# Tuning a Minibinder Strand Against a PrcB C-Terminal Domain

One phenylalanine is the only aromatic side chain in this target site. Around it lie a strand rich in isoleucine and leucine, a pair of neighbouring glutamates and a single arginine. A binder here must satisfy greasy and charged surfaces side by side.

The target is the PrcB C-terminal domain-containing protein from Sediminicola luteus, and the binder is a 67-residue minibinder. All structures and outcomes below are computed by a prediction model, not measured, and real binding may differ.

Target sequence: MTACPSQKTVLNMQNDSTRPQLLTKLVCDQYGGPSDAQILIIEEESALKTFFTGVNKMRKPGIGIPNVDFSKEMIVVQCNGEKNGPAQVSLEVDEMNADEIILVQKERKTEAMGVTVMTQSFCVYKMPKTKRQIRFEKLP

Starting binder: GLVAEVEIPVKVDGKPGIVKVRILRDKYNPNQVEIIYINEDGKIVLRIWMTLSEEELRKLIAFLRSQ

Predicted structure:
Amino acid sequence: MTACPSQKTVLNMQNDSTRPQLLTKLVCDQYGGPSDAQILIIEEESALKTFFTGVNKMRKPGIGIPNVDFSKEMIVVQCNGEKNGPAQVSLEVDEMNADEIILVQKERKTEAMGVTVMTQSFCVYKMPKTKRQIRFEKLP
Amino acid sequence: GLVAEVEIPVKVDGKPGIVKVRILRDKYNPNQVEIIYINEDGKIVLRIWMTLSEEELRKLIAFLRSQ
């Protein structure tokens, strides 16, 4: 009959069951990303602008560049590379401790189609700026 | 763990900087490469993570040794 468990429970309920406060999805698209699969961590505005210059090269209208305060935030971009068919891959927090944040890519299968369409998809996330080492794992 | 690391001096928009290329292996991702761009003020601007095939990794290592 103590208040401590209830207070901890209330605080956790205010943060949704996922971890959206760590990673916030800003924009995703099926086209315009780099041809090779990669993950970018962008810590300055110049790199963010350069990424969107590439995305918008063959696109009218261009995708708007998200407004990011790099004094408090940073950007993680998941680039899936050239793929046959639409790709739905999400980036999620797998583990976090004082020294590390471990991110994992989770692939979701899209519905099968009889037509081959080549994509170069990407998703842009923001997260709080951190001194933790960011590492990536891929789940089987 | 970290297998190799190379620093390459670069110029970006006429300003000096450093690109670090780090080659990593772990049990889930045997041929990971991290490319880190550091500007003239010593701040990290961009990091790129990718997984290379064995052939791509061999070519990268050969390129780095030629520097």

The phenylalanine is target Phe136, the glutamates are Glu43 and Glu44, and the arginine is Arg135. In the starting model, the binder's fourth strand runs along target residues 39 to 43. Binder Val45, Arg47 and Trp49 make backbone hydrogen bonds to target Glu43, Ile41 and Ile39. Between them, binder Leu46 and Ile48 rest on target Leu40. "The parent" means the best design so far.

## 1. Asn29Tyr and Met50Ser

In silico, the Asn29Tyr and Met50Ser variant's affinity falls far below the parent's. In the parent, loop residue Asn29 only grazes target Phe136, Glu137 and Lys138, while Met50, on strand 4, covers target Gln38. The model finds no trustworthy placement for the variant, so its new contacts cannot be read. Serine's short side chain may cover Gln38 less well, but the swaps are not separated. The parent stays.

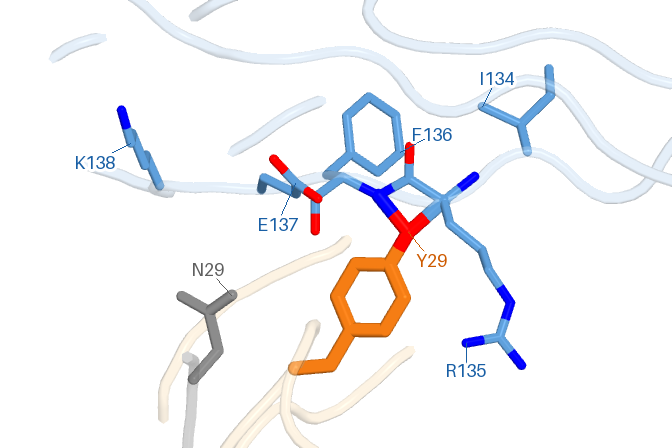
Binder Asn29Tyr near target Phe136, Glu137 and Lys138, with the old side chain gray, the new one orange and the target residues blue. These views use one predicted model apiece and draw its polar contacts as dashes; the description keeps to bonds found in a majority of the models.

## 2. Ile48Leu and Met50Leu

Ile48Leu and Met50Leu, within the binding region of the binder, are predicted to disfavor binding strongly. Parent Ile48 packs against target Gln38 and Leu40, and Met50 against Gln38. Both replacements are still greasy, so lost hydrophobicity is no explanation. The pose is unreliable, and the contacts leave the cause open. The parent is unchanged.

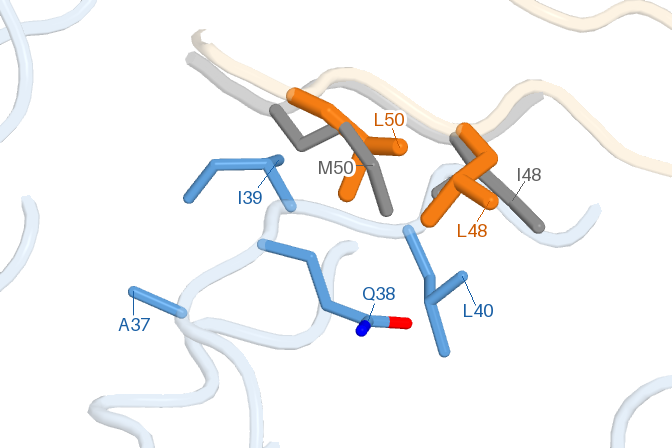
Binder Ile48Leu and Met50Leu beside target Gln38 and Leu40.

## 3. Tyr28Asn and Ile48Phe

Adding Tyr28Asn and Ile48Phe to the binder should make binding much weaker. Tyr28, in a loop, lies against target Glu137 in the parent; Ile48 sits on Gln38 and Leu40. One swap removes an aromatic ring and the other adds one, perhaps upsetting the fit at both places. With no dependable complex predicted, neither can be singled out. The parent carries on as before.

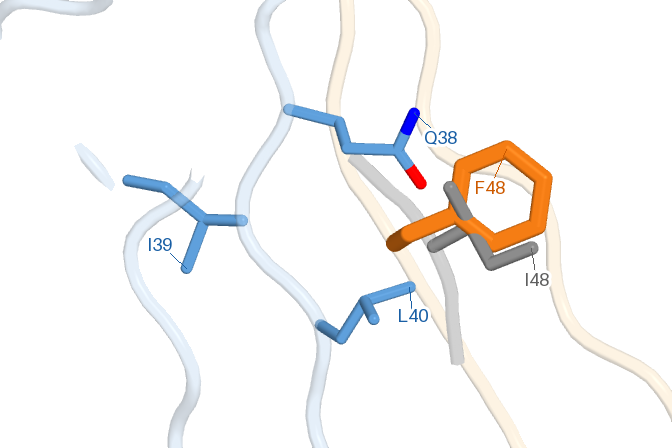
Binder Ile48Phe facing target Gln38, Ile39 and Leu40.

## 4. Tyr28Leu and Leu46Tyr

Binding to the target is examined for the Tyr28Leu and Leu46Tyr variant, and the predicted result is a large loss relative to the parent. Tyr28 again gives up its contact with target Glu137. Leu46, on strand 4, packs on target Leu40, where a bulkier, partly polar tyrosine may fit less comfortably. The model is unsure where this variant sits, so blame stays shared. The parent is kept.

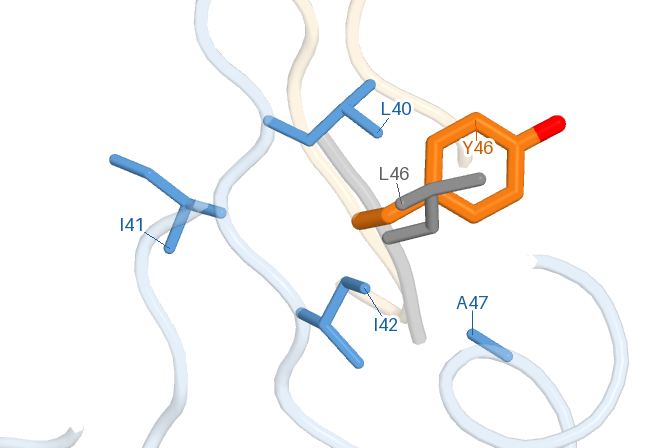
Binder Leu46Tyr with target Leu40, Ile41, Ile42 and Ala47.

## 5. Leu46Arg and Ile48Ser

The Leu46Arg and Ile48Ser mutations are predicted to compromise affinity for the target severely. Both parent residues are greasy and both touch target Leu40. Arginine brings a charge and serine a small polar group, so the likely cost is lost hydrophobic cover. The swaps came together, and no credible docked arrangement emerges to divide that cost. The parent remains in place.

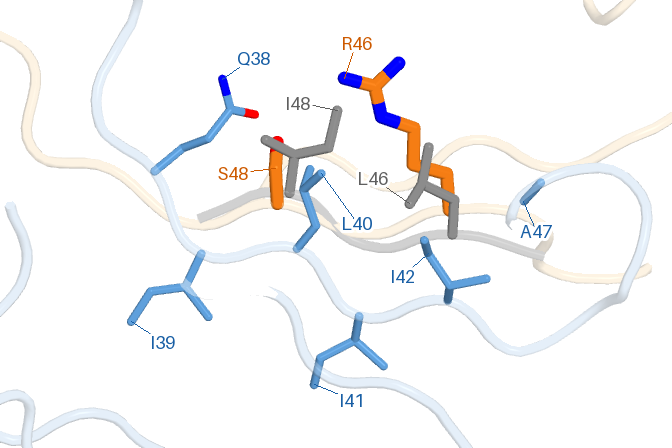
Binder Leu46Arg and Ile48Ser along target Gln38 to Ile42.

## 6. Val45Arg

Relative to the parent, Val45Arg makes the binder a much poorer predicted binder of the target. Val45 pairs with target Glu43 through the backbone and packs on Glu44. A positive charge beside two glutamates might look attractive, yet the model loses confidence in the whole complex. Arginine's length may be awkward here, though no contacts are available to confirm it. The parent is retained.

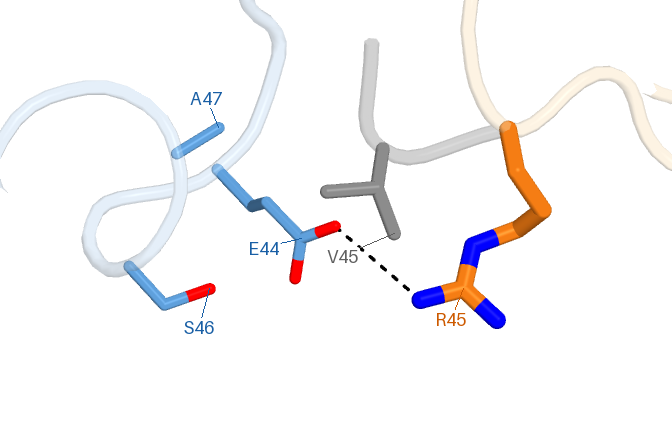
Binder Val45Arg near target Glu44, Ser46 and Ala47.

## 7. Arg47Met

In silico, the Arg47Met variant's affinity declines greatly relative to the parent. Parent Arg47 does three jobs: it bonds to target Ile41 through the backbone, packs on that residue and forms a salt bridge with Glu43. Methionine is long and flexible but uncharged, so it cannot keep the salt bridge. That is a plausible reason for the loss, although the variant's own pose is too uncertain to inspect. The parent stands.

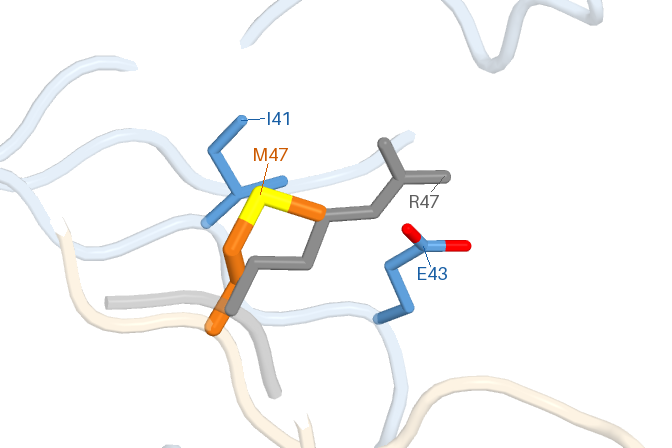
Binder Arg47Met, laid onto the earlier design's pose, beside target Ile41 and Glu43.

## 8. Asp26Trp

Asp26Trp within the binding region of the binder has a neutral predicted influence on binding to the target. Loop residue Asp26 has only slight contact with target Arg135; Trp26 packs against it. Elsewhere, the side chains of binder Asn29 and Gln32 gain hydrogen bonds to the backbone of target Lys138 and Phe136. These extra contacts bring no predicted advantage, and the contacts do not show why. The swap is not carried forward.

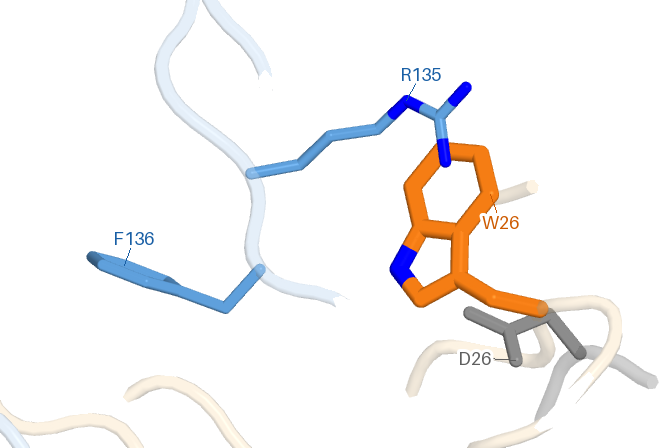
Binder Asp26Trp near target Arg135 and Phe136.

## 9. Trp49Ile

Adding Trp49Ile to the binder should make binding tighter. Residue 49 lies on strand 4, and both versions keep the backbone hydrogen bond to target Ile39 and the packing on Phe136. The contact list therefore does not account for the gain. Isoleucine is smaller and still greasy, so it may suit this hydrophobic patch with less crowding. Trp49Ile joins the parent.

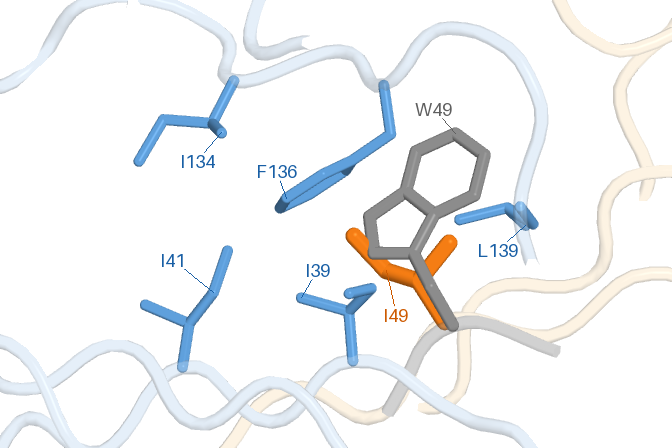
Binder Trp49Ile among target Ile39, Ile41, Ile134, Phe136 and Leu139.

## 10. Asn39Gln and Ile49Glu

Binding to the target is examined for the Asn39Gln and Ile49Glu variant, and the predicted result is a loss relative to the parent. Glu49 keeps the backbone bond to target Ile39 and touches Phe136 and Leu139, but puts a charge among greasy residues. On strand 3, Gln39 drops Asn39's hydrogen bond to target Glu44. Arg47 also loses its salt bridge with Glu43, despite new contacts from Asn29. The buried charge is a likely cost, not an isolated one. The parent keeps Asn39 and Ile49.

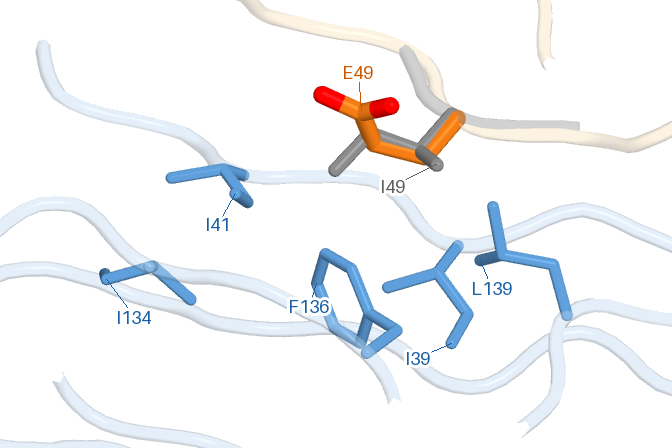
Binder Ile49Glu among target Ile39, Ile134, Phe136 and Leu139.

## 11. Arg47Trp and Ile48Ala

The Arg47Trp and Ile48Ala mutations are predicted to compromise affinity for the target severely. Trp47 keeps the backbone bond and packing at target Ile41 but loses the salt bridge with Glu43. Ala48 leaves only faint contact with Gln38, Ile39 and Leu40. Val45's contacts with Glu43 and Glu44 vanish too. Lost charge and lost greasy bulk both fit the decline; their shares are unknown. Neither swap is kept.

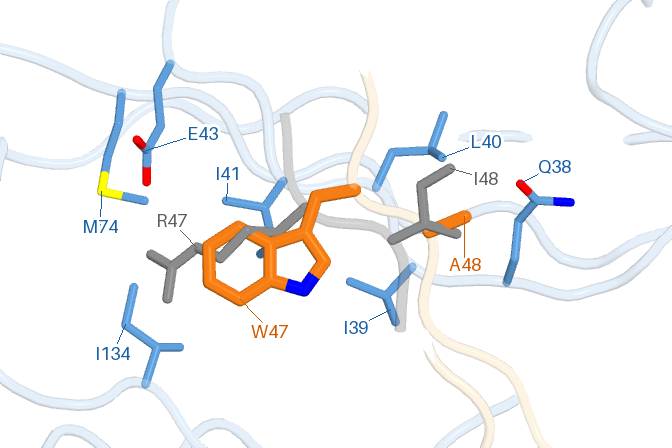
Binder Arg47Trp and Ile48Ala near target Gln38, Leu40, Ile41 and Glu43.

## 12. Val12Lys and Met50Gln

Relative to the parent, Val12Lys and Met50Gln make the binder a better predicted binder of the target. Residue 12, on strand 1, has no steady target contact before or after. Gln50 still packs on target Gln38 and adds a hydrogen bond to it, a sensible match between polar side chains. Tyr28 also comes to rest on Arg135. The pair was tested together, so the gain belongs to both. Both enter the parent.

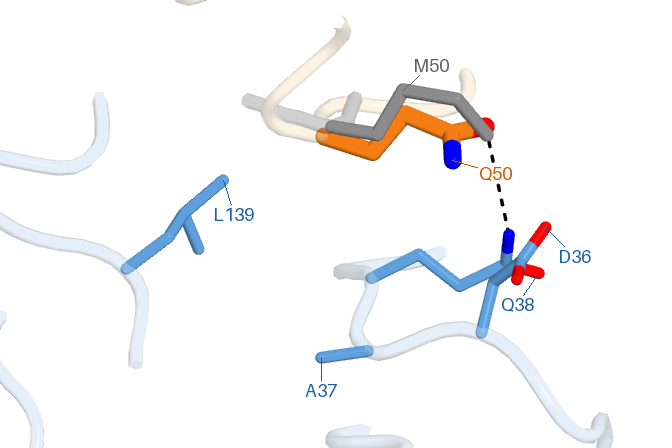
Binder Met50Gln with target Asp36, Ala37, Gln38 and Leu139.

## 13. Asp26Glu and Thr51Gly

In silico, the Asp26Glu and Thr51Gly variant's affinity declines greatly relative to the parent. In this parent, Asp26 forms a salt bridge with target Arg135, and Glu26 preserves it. Gly51 loses a faint touch on Leu139. More notably, Tyr28 leaves Arg135 and Gln50 loses its hydrogen bond to Gln38. Those losses may contribute, but they hardly explain so large a drop. The parent is unaltered.

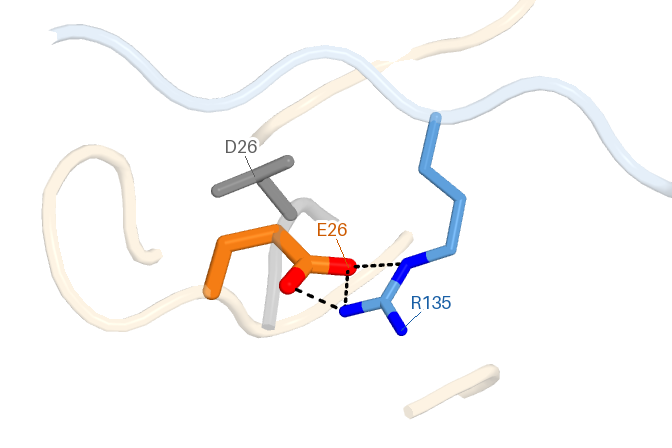
Binder Asp26Glu at target Arg135, with the old binder laid onto the new pose.

## 14. Asp26Ser and Val45Asn

Asp26Ser and Val45Asn, within the binding region of the binder, have a neutral predicted influence on binding to the target. Ser26 gives up the salt bridge with target Arg135. Asn45 keeps the backbone bond to Glu43 and adds hydrogen bonds to Glu44 and Ser46. Lys12 now forms a salt bridge with Glu44, Asn39 bonds to the same glutamate, and Ile44 packs on Glu43. Gains and losses may simply offset each other. The parent keeps Asp26 and Val45.

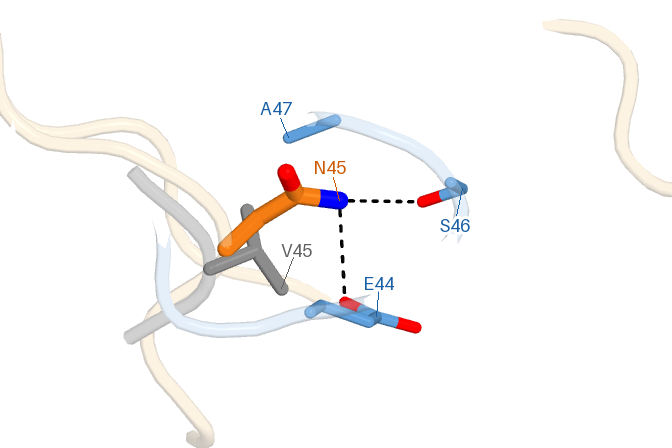
Binder Val45Asn beside target Glu44, Ser46 and Ala47.

## 15. Lys43Arg and Val45Ser

Adding Lys43Arg and Val45Ser to the binder should make binding tighter. Loop residue Lys43 has no steady partner in the parent, whereas Arg43 forms a salt bridge with target Glu44. Ser45 keeps Val45's backbone bond to Glu43 and its packing on Glu44. Asn39 again bonds to Glu44 and Ile44 packs on Glu43. The new pairing of opposite charges may help, but the two swaps share the credit. Both are carried forward.

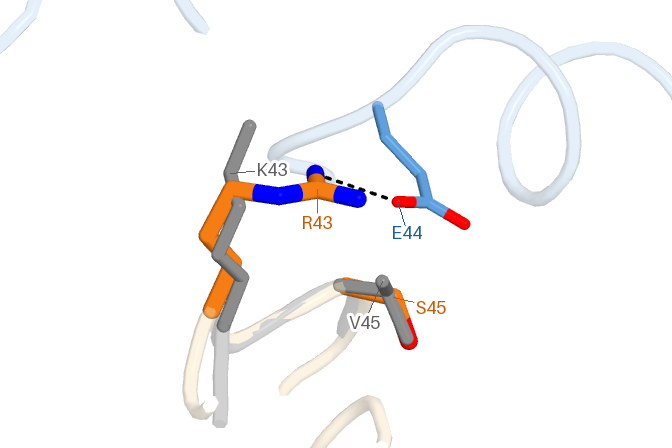
Binder Lys43Arg and Val45Ser around target Glu44.

## 16. Ile44His and Gln50Trp

Binding to the target is examined for the Ile44His and Gln50Trp variant, and the predicted result is a loss relative to the parent. Trp50 packs on target Asp36 and Gln38 but loses Gln50's hydrogen bond. His44 makes weaker contact with Glu43 than Ile44 did, and Leu46 leaves Ile42. Ser45's new bond to Glu44 does not make up the difference. A large, mostly nonpolar ring may suit Gln38 less well, though the swaps are not separated. The parent holds.

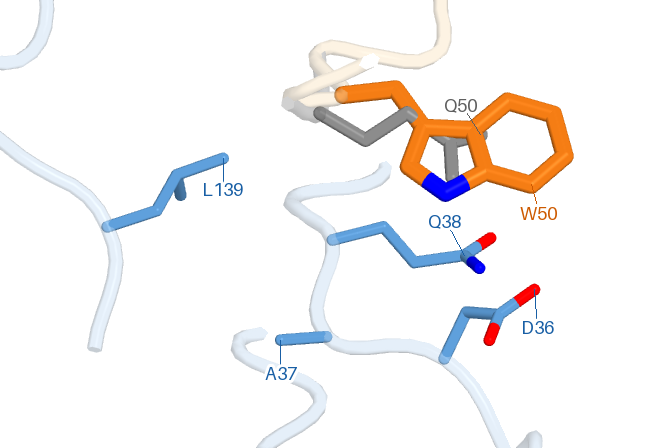
Binder Gln50Trp over target Asp36, Ala37 and Gln38.

## 17. Ile48Phe

The Ile48Phe mutation is predicted to compromise affinity for the target severely, this time with no companion swap. Phe48 still packs on target Gln38 and Leu40. Around it, however, Leu46 loses Ile42 and Gln50 loses its hydrogen bond to Gln38, while Ser45 gains one to Glu44. The larger aromatic ring may disturb its neighbours even though its own contacts survive. Ile48 stays in the parent.

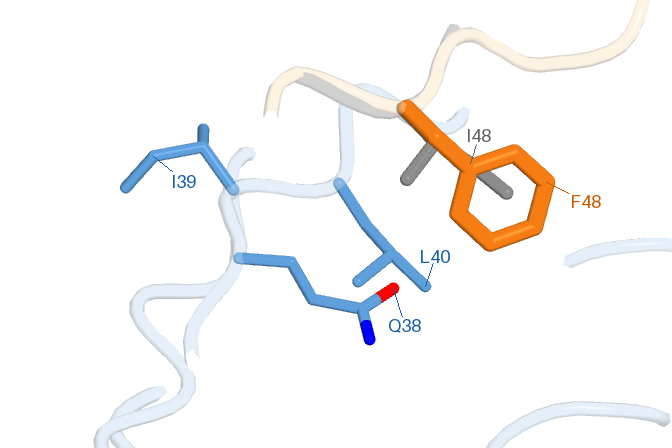
Binder Ile48Phe against target Gln38, Ile39 and Leu40.

## 18. Ser45His

Relative to the parent, Ser45His makes the binder an equivalent predicted binder of the target. His45 adds hydrogen bonds to target Glu44 and Ser46 and packs on both, as well as on Ala47. In exchange, the backbone bond to Glu43 disappears, Ile44 leaves Glu43 and Leu46 leaves Ile42. The larger polar side chain seems to trade one set of contacts for another. The parent keeps Ser45.

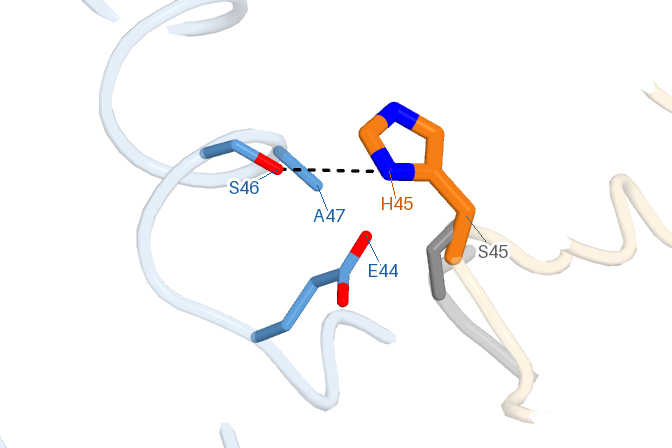
Binder Ser45His with target Glu44, Ser46 and Ala47.

## What this target wants from a binder

The best design carries Val12Lys, Lys43Arg, Val45Ser, Trp49Ile and Met50Gln, and is predicted to bind far better than the start.

Final binder: GLVAEVEIPVKKDGKPGIVKVRILRDKYNPNQVEIIYINEDGRISLRIIQTLSEEELRKLIAFLRSQ

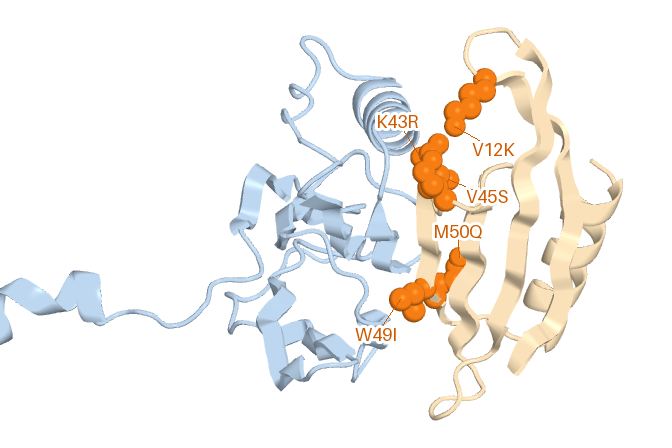
The whole final complex, with the target pale blue, the binder pale orange and the side chains that differ from the start shown as orange spheres.

The predictions favor a binder strand that pairs with target residues 39 to 43 and changes character along its length. At binder position 47, keep arginine: it serves both Ile41 and Glu43, and methionine alone there is predicted to be very costly. At 48, keep isoleucine against Gln38 and Leu40. Phenylalanine alone fares far worse, and leucine, serine and alanine all appear in failing pairs.

At 49, a compact greasy residue is favored near Phe136: isoleucine beats tryptophan, while glutamate belongs to a weaker pair. At 50, glutamine suits Gln38, although its gain came alongside Val12Lys. Leucine at 46 looks worth keeping, but its replacements were never tested alone.

Near Glu43 and Glu44, positive charge helps only in the right place. Arg43 and Lys12 both form salt bridges with Glu44 in the final model, yet arginine at 45 is strongly disfavored. Position 45 accepts serine or histidine about equally, and asparagine in a neutral pair. Asn39 adds a hydrogen bond to Glu44 worth preserving.

Position 26 offers less leverage: tryptophan is neutral, and keeping the salt bridge to Arg135 did not rescue the glutamate pair. Above all, avoid judging a swap by its new contacts alone, since several variants gain contacts without any predicted gain in binding.